# A nanobody against a Clostridia protein probably involved in Fe2+ transport

The binder is a nanobody (VHH) of 112 residues, and residues are numbered sequentially along each chain shown. All structures and outcomes here are computed: the binding effects come from structure-based predictions, not from measurements.

Target sequence: MLKKGGIVLPLSMLPPGKKAVVVDIIGGESIRRRLIDMGIVRGVEILVVKNDVGPLIVGVGEMRFALGFGMAQKILVEEL

Starting binder sequence: EVQLVESGGGLVQAGGSLRLSCVASGITIRFRFMAWYRQPPGNERDWVATIQGGDTVYADSVKGRFTVSRDNAKNTLYLQMNSLEPEDTATYYCWDLQTRIWGQGTLVTVSS

Predicted structure:
């Protein structure tokens, strides 16, 4: 559930160490299905592990994933 | 200096329509990640809609009723609001991600 007053921005813009909750996904069924397979859906908490050079490394629970910058831009989140 | 100036707010009957404008200066809005937020009286600011490039995403409460668009020639972001309800009463703000700048807001009052 989104908190009131929070800012919604692309996951690709969060620094390492930040946690966020998925608000929505920009794009069609193909990208949504790929993200679902990774456990990335509305309401899920994501940890940004690495966001420096190259793909983002994100955490969903105990799992870690590499997300390309373009895919990470399509994941809208609210910072915690 | 970057500025975002909202206009087009006012008093409207439930079921009515309004179009809000956000005129930008100091930045070019083409392709930018920009958003509309609203702050109901006595409440926190809520996200309404986002535009990034040609893609738009809406809060569930406004989906199907509100449409975001932009006119690059006028450097203006629009929010078309149809089928307005009293719950849409709020001050509406436009926001630019890159600069983190807010506009001053424009008040929309929807009477029943």

## The site

The target presents a mostly nonpolar surface. Its loop residues I7, V8, L9 and P10 sit near M13, V23, I26 and L76, while D24, R32, R42 and Q73 add charge and polarity.

In the starting model, binder CDR1 places F33 against target P10 and L76. In CDR2, T50 meets L76, D55 lies against I26, and V57 contacts D24, I26 and L76. In CDR3, W95 covers I7 and L97 reaches P10 and M13. The framework contributes too: Y37 and W102 contact I7, Y37 also hydrogen-bonds to the backbone of V8, W47 rests on V8 and V23, and D60 forms a salt bridge with R42.

Each variant below is compared with the reference, meaning the best design up to that point. The starting design is the first reference.

## F33 and its neighbours around P10

The first variant is F33→V/D55→Q. It ranks far worse, and the reference stays. In the reference, F33 lies against target P10 and L76, and D55 against I26; in the variant, neither new side chain has a reliably predicted place. Valine is smaller than phenylalanine and has no ring, so it probably covers less of the nonpolar surface, though the loss of charge at 55 may matter as well.

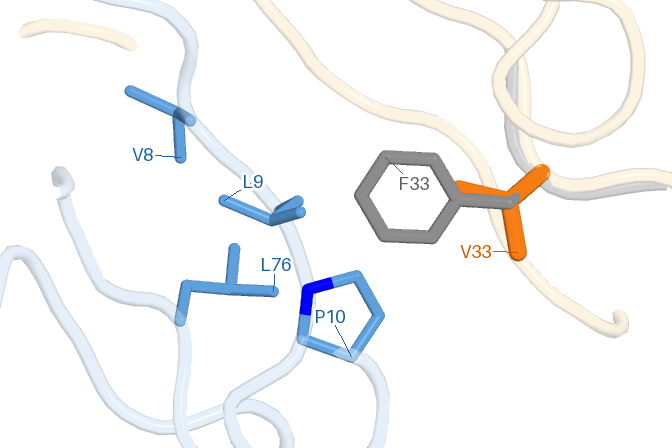
Close-up of F33→V laid onto the earlier pose, with the old side chain gray, the new one orange, and target residues V8, L9, P10 and L76 blue. Only one of the repeated predictions is pictured each time, with dashes for its possible hydrogen bonds; some don't hold up in repeat predictions, and the text doesn't count them.

V57→L/L97→K also ranks far worse, so the reference is unchanged. V57 had contacted target D24, I26 and L76, and L97 had contacted P10 and M13. The model no longer settles on a dependable arrangement for either position. A likely contributor is lysine's positive charge, which suits the nonpolar P10 and M13 poorly, but the pair does not separate this from the change at 57.

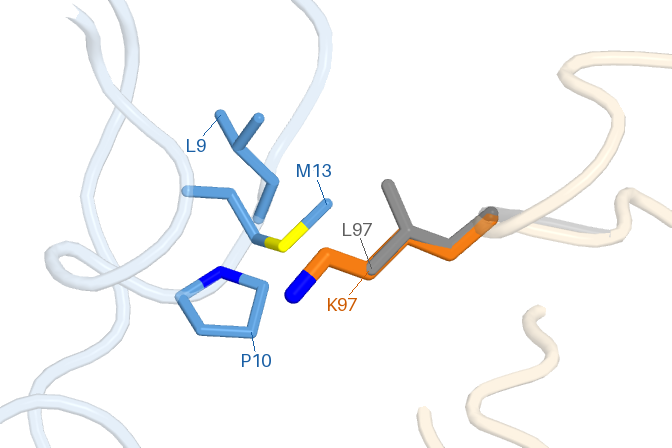
Close-up of L97→K laid onto the earlier pose, with target residues L9, P10 and M13.

F33→Y/D55→E is a gentler pair on paper, since it keeps an aromatic ring at 33 and a negative charge at 55. It nevertheless ranks far worse, and the reference stays. The contacts of F33 with target P10 and L76, and of D55 with I26, are not confidently recovered. Tyrosine's added hydroxyl may be unwelcome beside nonpolar residues, but glutamate's extra length could equally be responsible.

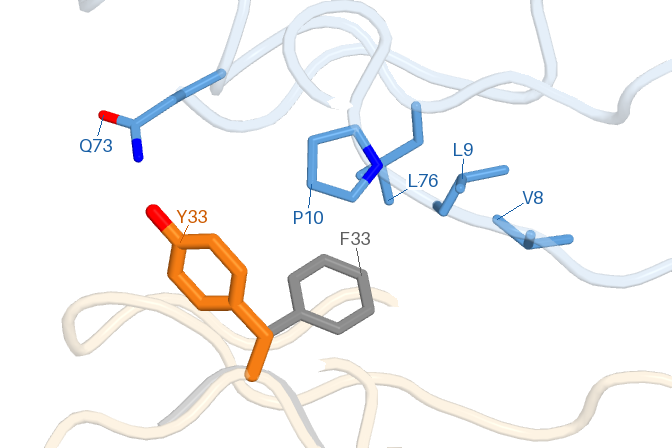
Close-up of F33→Y laid onto the earlier pose, with target residues V8, L9, P10, Q73 and L76.

## Position 52 beside I26 and Q73

Q52→G is a single replacement in CDR2. The modelled interaction gets much weaker, and the reference is kept. Q52 makes only slight contact with target I26 and Q73, and the glycine variant has no trustworthy placement at all. So small a contact does not explain so large a drop; glycine's extra backbone flexibility is one possible factor.

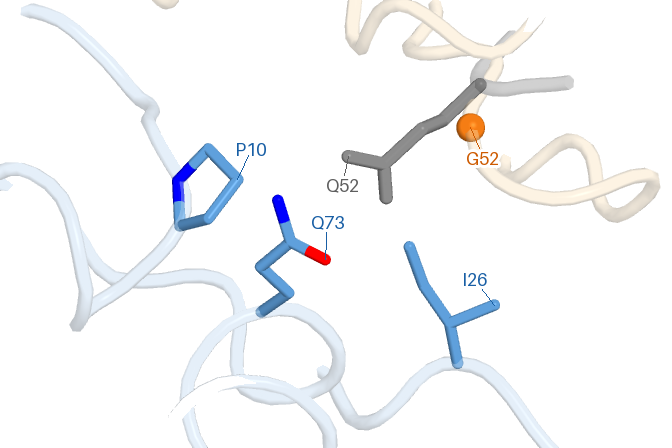
Close-up of Q52→G, with target residues P10, I26 and Q73.

R32→N/Q52→F changes one residue in CDR1 and one in CDR2. This variant ranks better and becomes the new reference. At 52, a glancing touch on target I26 and Q73 gives way to firm contact between F52 and I26, a sensible match of two nonpolar side chains. Binder residue 32 has no steady target contact before or after. F52 therefore offers the more visible explanation, but the two replacements are not tested apart.

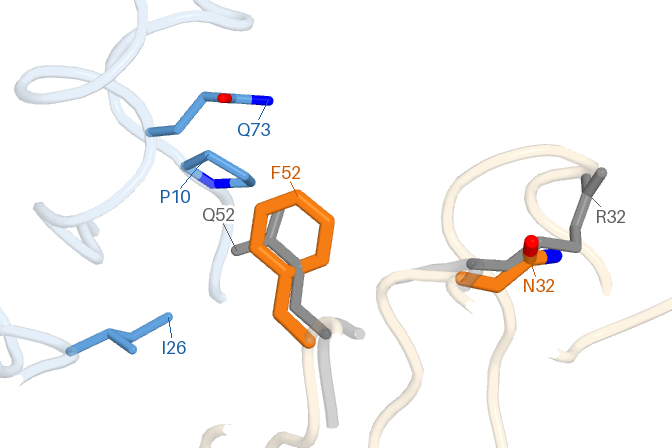
Close-up of Q52→F and R32→N, with target residues P10, I26 and Q73.

## The nonpolar patch: F33, W95, F52 and V57

F33→M/W95→Q ranks far worse than the new reference, which stays. There, F33 contacts target L9, P10 and L76, and W95 covers I7. Neither replacement is placed with confidence. Both remove an aromatic ring, and glutamine also puts a polar group where tryptophan had faced nonpolar I7; which loss weighs more is unknown.

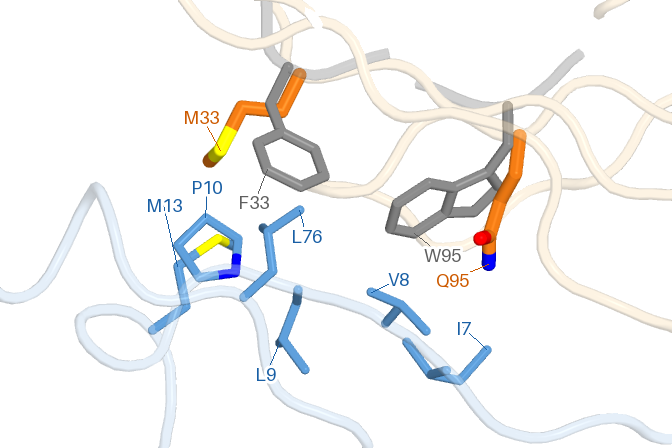
Close-up of F33→M and W95→Q, with target residues I7, V8, L9, P10, M13 and L76.

F52→P tests the recently introduced phenylalanine alone. It ranks far worse, leaving the reference as it was. The contact between F52 and target I26 has no reliable counterpart in the variant. Proline lacks the aromatic ring and restricts the backbone, so either lost coverage or a disturbed loop could contribute.

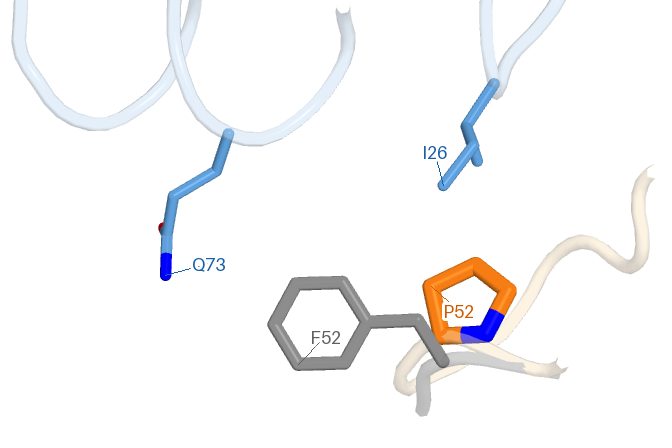
Close-up of F52→P laid onto the earlier pose, with target residues I26 and Q73.

F33→T is likewise a single replacement, and the modelled interaction gets much weaker; the reference remains. F33's contacts with target L9, P10 and L76 are not confidently reproduced. Here the effect belongs to position 33 itself: threonine is smaller and more polar than phenylalanine, which probably makes it a poor cover for this nonpolar group.

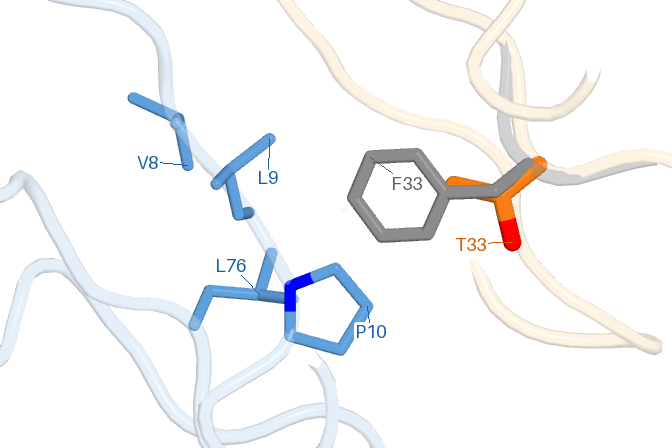
Close-up of F33→T laid onto the earlier pose, with target residues V8, L9, P10 and L76.

F52→W/V57→N keeps an aromatic residue at 52 but exchanges a nonpolar side chain for a polar one at 57. It ranks far worse and is not carried forward. F52 had contacted target I26, and V57 had contacted I26 and L76; the variant's interface is too uncertain to read. Asparagine's polarity may fit poorly beside those two residues, although tryptophan's larger size cannot be excluded as the cause.

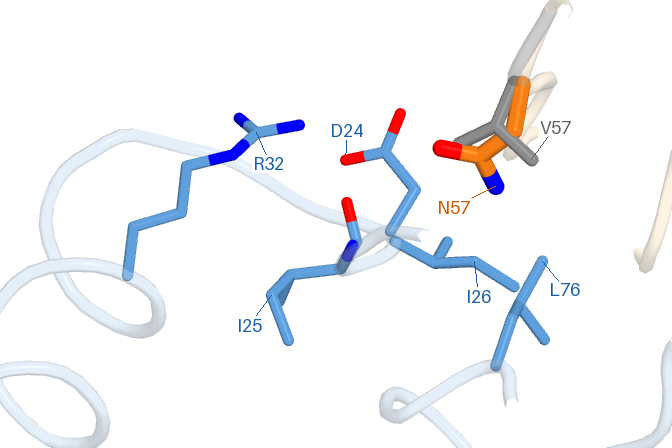
Close-up of V57→N laid onto the earlier pose, with target residues D24, I25, I26, R32 and L76.

F33→Y/V57→Q ranks far worse too, and the reference holds. The lost certainty covers F33's contacts with target L9, P10 and L76 and V57's with I26 and L76. Both replacements add polarity facing a largely nonpolar surface, a plausible reason for the drop, but their separate effects remain unknown.

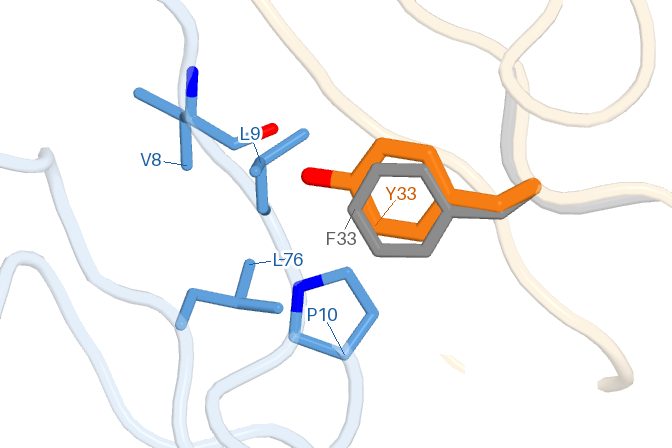
Close-up of F33→Y laid onto the earlier pose, with target residues V8, L9, P10 and L76.

## CDR2 from D55 to Y58, with CDR1 and CDR3

T56→A is a small single replacement in CDR2. It ranks better and becomes the new reference. T56 has no steady target contact, whereas A56 lightly touches target I26. Elsewhere, F33 gains contact with Q73 and loses L9, and D55 gains G27. Removing threonine's hydroxyl may suit the nonpolar neighbour, but the contact is slight and the wider shifts have no clear single cause.

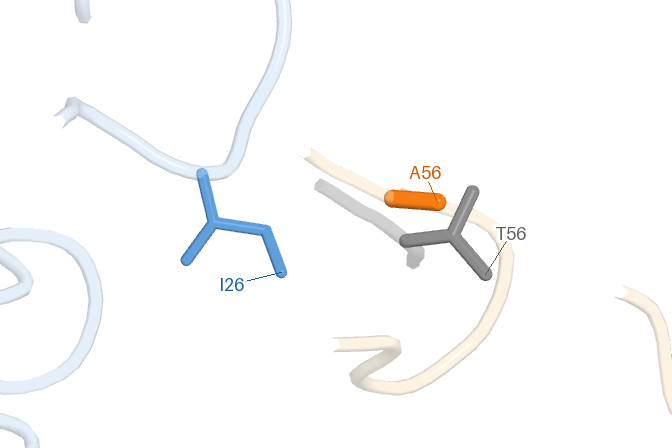
Close-up of T56→A, with target residue I26.

Y58→T/L97→R ranks far worse, so the T56→A design stays as the reference. Y58 only grazes target D24, while L97 has firm contact with P10 and M13. Neither replacement has a dependable position. Arginine brings a positive charge to a nonpolar spot, a likely difficulty, though the loss of tyrosine's ring may add to it.

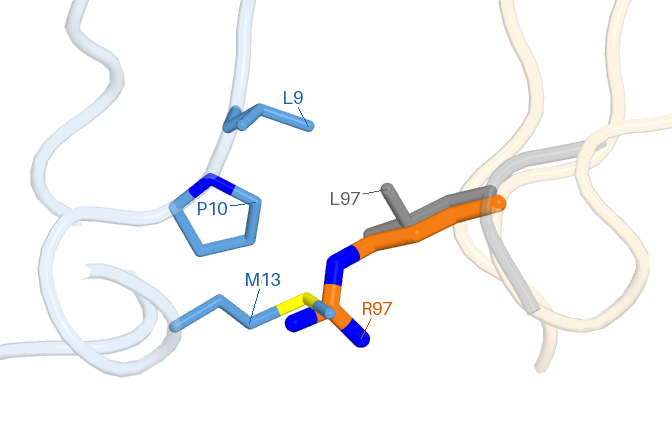
Close-up of L97→R laid onto the earlier pose, with target residues L9, P10 and M13.

V57→I/R100→H looks conservative at 57, where one branched nonpolar side chain replaces another. The variant still ranks far worse, and the reference is retained. V57 contacts target D24 and I26, and R100 lightly touches L9 and M13; none of this survives with confidence. Isoleucine's extra bulk may be hard to fit, but the change at 100 leaves the cause open.

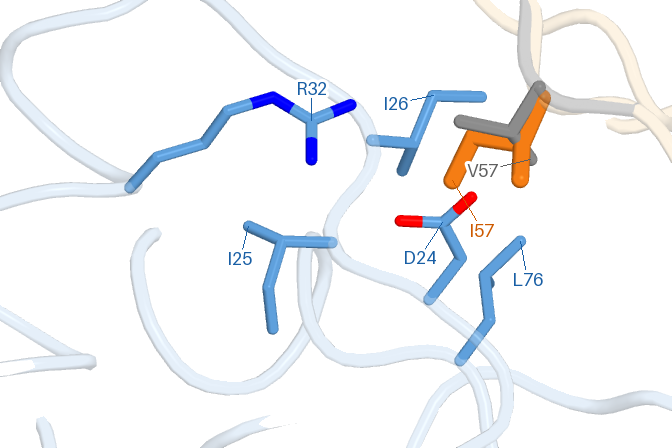
Close-up of V57→I laid onto the earlier pose, with target residues D24, I25, I26, R32 and L76.

F33→L/D55→Q gives a much weaker modelled interaction, and the reference stays. F33 contacts target P10, Q73 and L76, and D55 contacts I26 and G27, but the replacements settle nowhere reliably. Leucine is nonpolar, so polarity at 33 cannot be the problem; the missing ring or the lost charge at 55 may be.

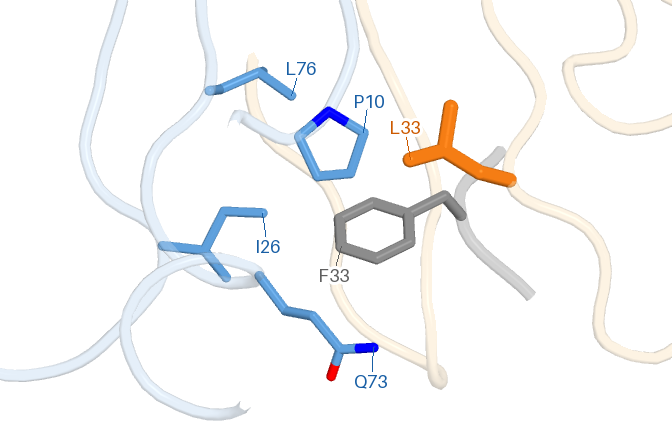
Close-up of F33→L, with target residues P10, I26, Q73 and L76.

Y58→F removes a single hydroxyl group. It ranks about the same, and the reference is left in place. Both Y58 and F58 only brush against target D24. The tyrosine hydroxyl therefore appears to contribute little here.

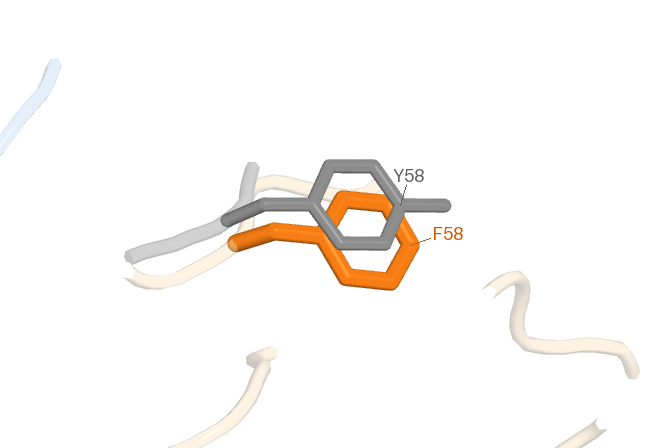
Close-up of Y58→F, with no target residue close enough to be drawn.

V57→R/L97→M ranks far worse, and the reference is unchanged. V57 touches both D24 and I26 on the target, and L97 touches P10 and M13. Opposite charges might suggest that arginine would suit D24, yet no convincing arrangement appears. Its charge and length may fit poorly beside I26, while methionine's part in the result is unresolved.

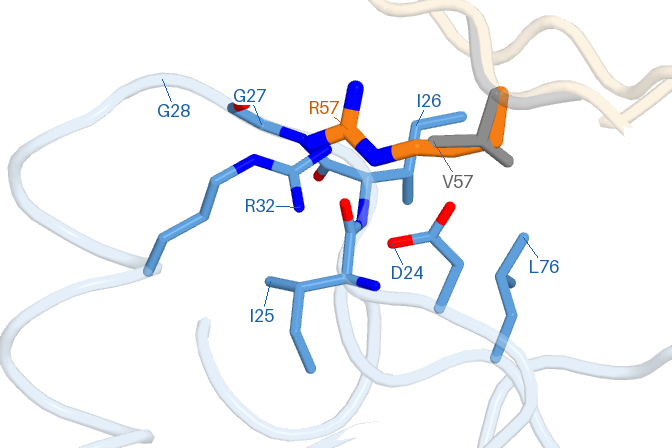
Close-up of V57→R laid onto the earlier pose, with target residues D24, I25, I26, G27, G28, R32 and L76.

L97→G changes CDR3 alone. It ranks far worse, so the reference stays. L97's firm contact with target P10 and M13 shrinks to a light touch on M13. F33 gains contact with I26 and V57 with L76, but these gains do not offset the drop. Glycine has no side chain to cover the nonpolar pair, which probably explains much of the loss.

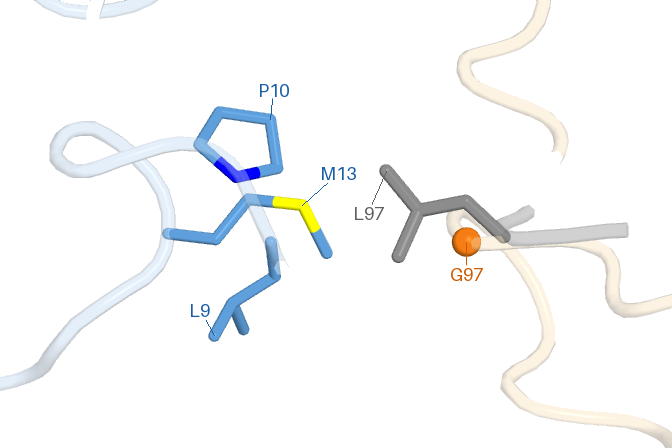
Close-up of L97→G, with target residues L9, P10 and M13.

## The complete interface

The best design overall is the T56→A variant, which carries R32→N, Q52→F and T56→A. It ranks far better than the starting design, with moderate confidence in its predicted interface. F52 is now modelled against target Q73, and E44 hydrogen-bonds to the backbone of G5. The D60 salt bridge with R42 remains, although K63 places a like charge near that same arginine.

Best binder sequence: EVQLVESGGGLVQAGGSLRLSCVASGITIRFNFMAWYRQPPGNERDWVATIFGGDAVYADSVKGRFTVSRDNAKNTLYLQMNSLEPEDTATYYCWDLQTRIWGQGTLVTVSS

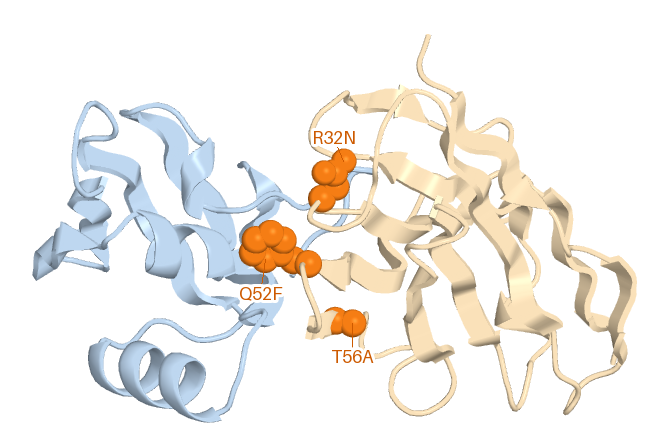
The whole final complex, with the target pale blue, the binder pale orange, and the side chains that differ from the start shown as orange spheres.

## What this target wants from a binder

The predictions favor a nonpolar binder surface over the target's I7, P10, M13, I26 and L76. Position 33 is best left as phenylalanine. Threonine fails there alone; valine, methionine, leucine and tyrosine fail only in pairs, so their own effects are less certain. At 97, leucine is favored: glycine fails alone, and lysine, arginine and methionine fail alongside other changes.

At 52, phenylalanine is the best choice seen, although it arrived with R32→N. Glycine and proline are best avoided there, and tryptophan is unresolved. A small alanine is favored at 56, while tyrosine and phenylalanine are nearly interchangeable at 58.

Keeping V57, D55 and W95 is the cautious choice. Every variant that changes one of them ranks far worse, but each also changes another residue. The framework contacts from Y37, W47, D60 and W102 persist in the best model and were never varied, so their importance is inferred from contacts alone.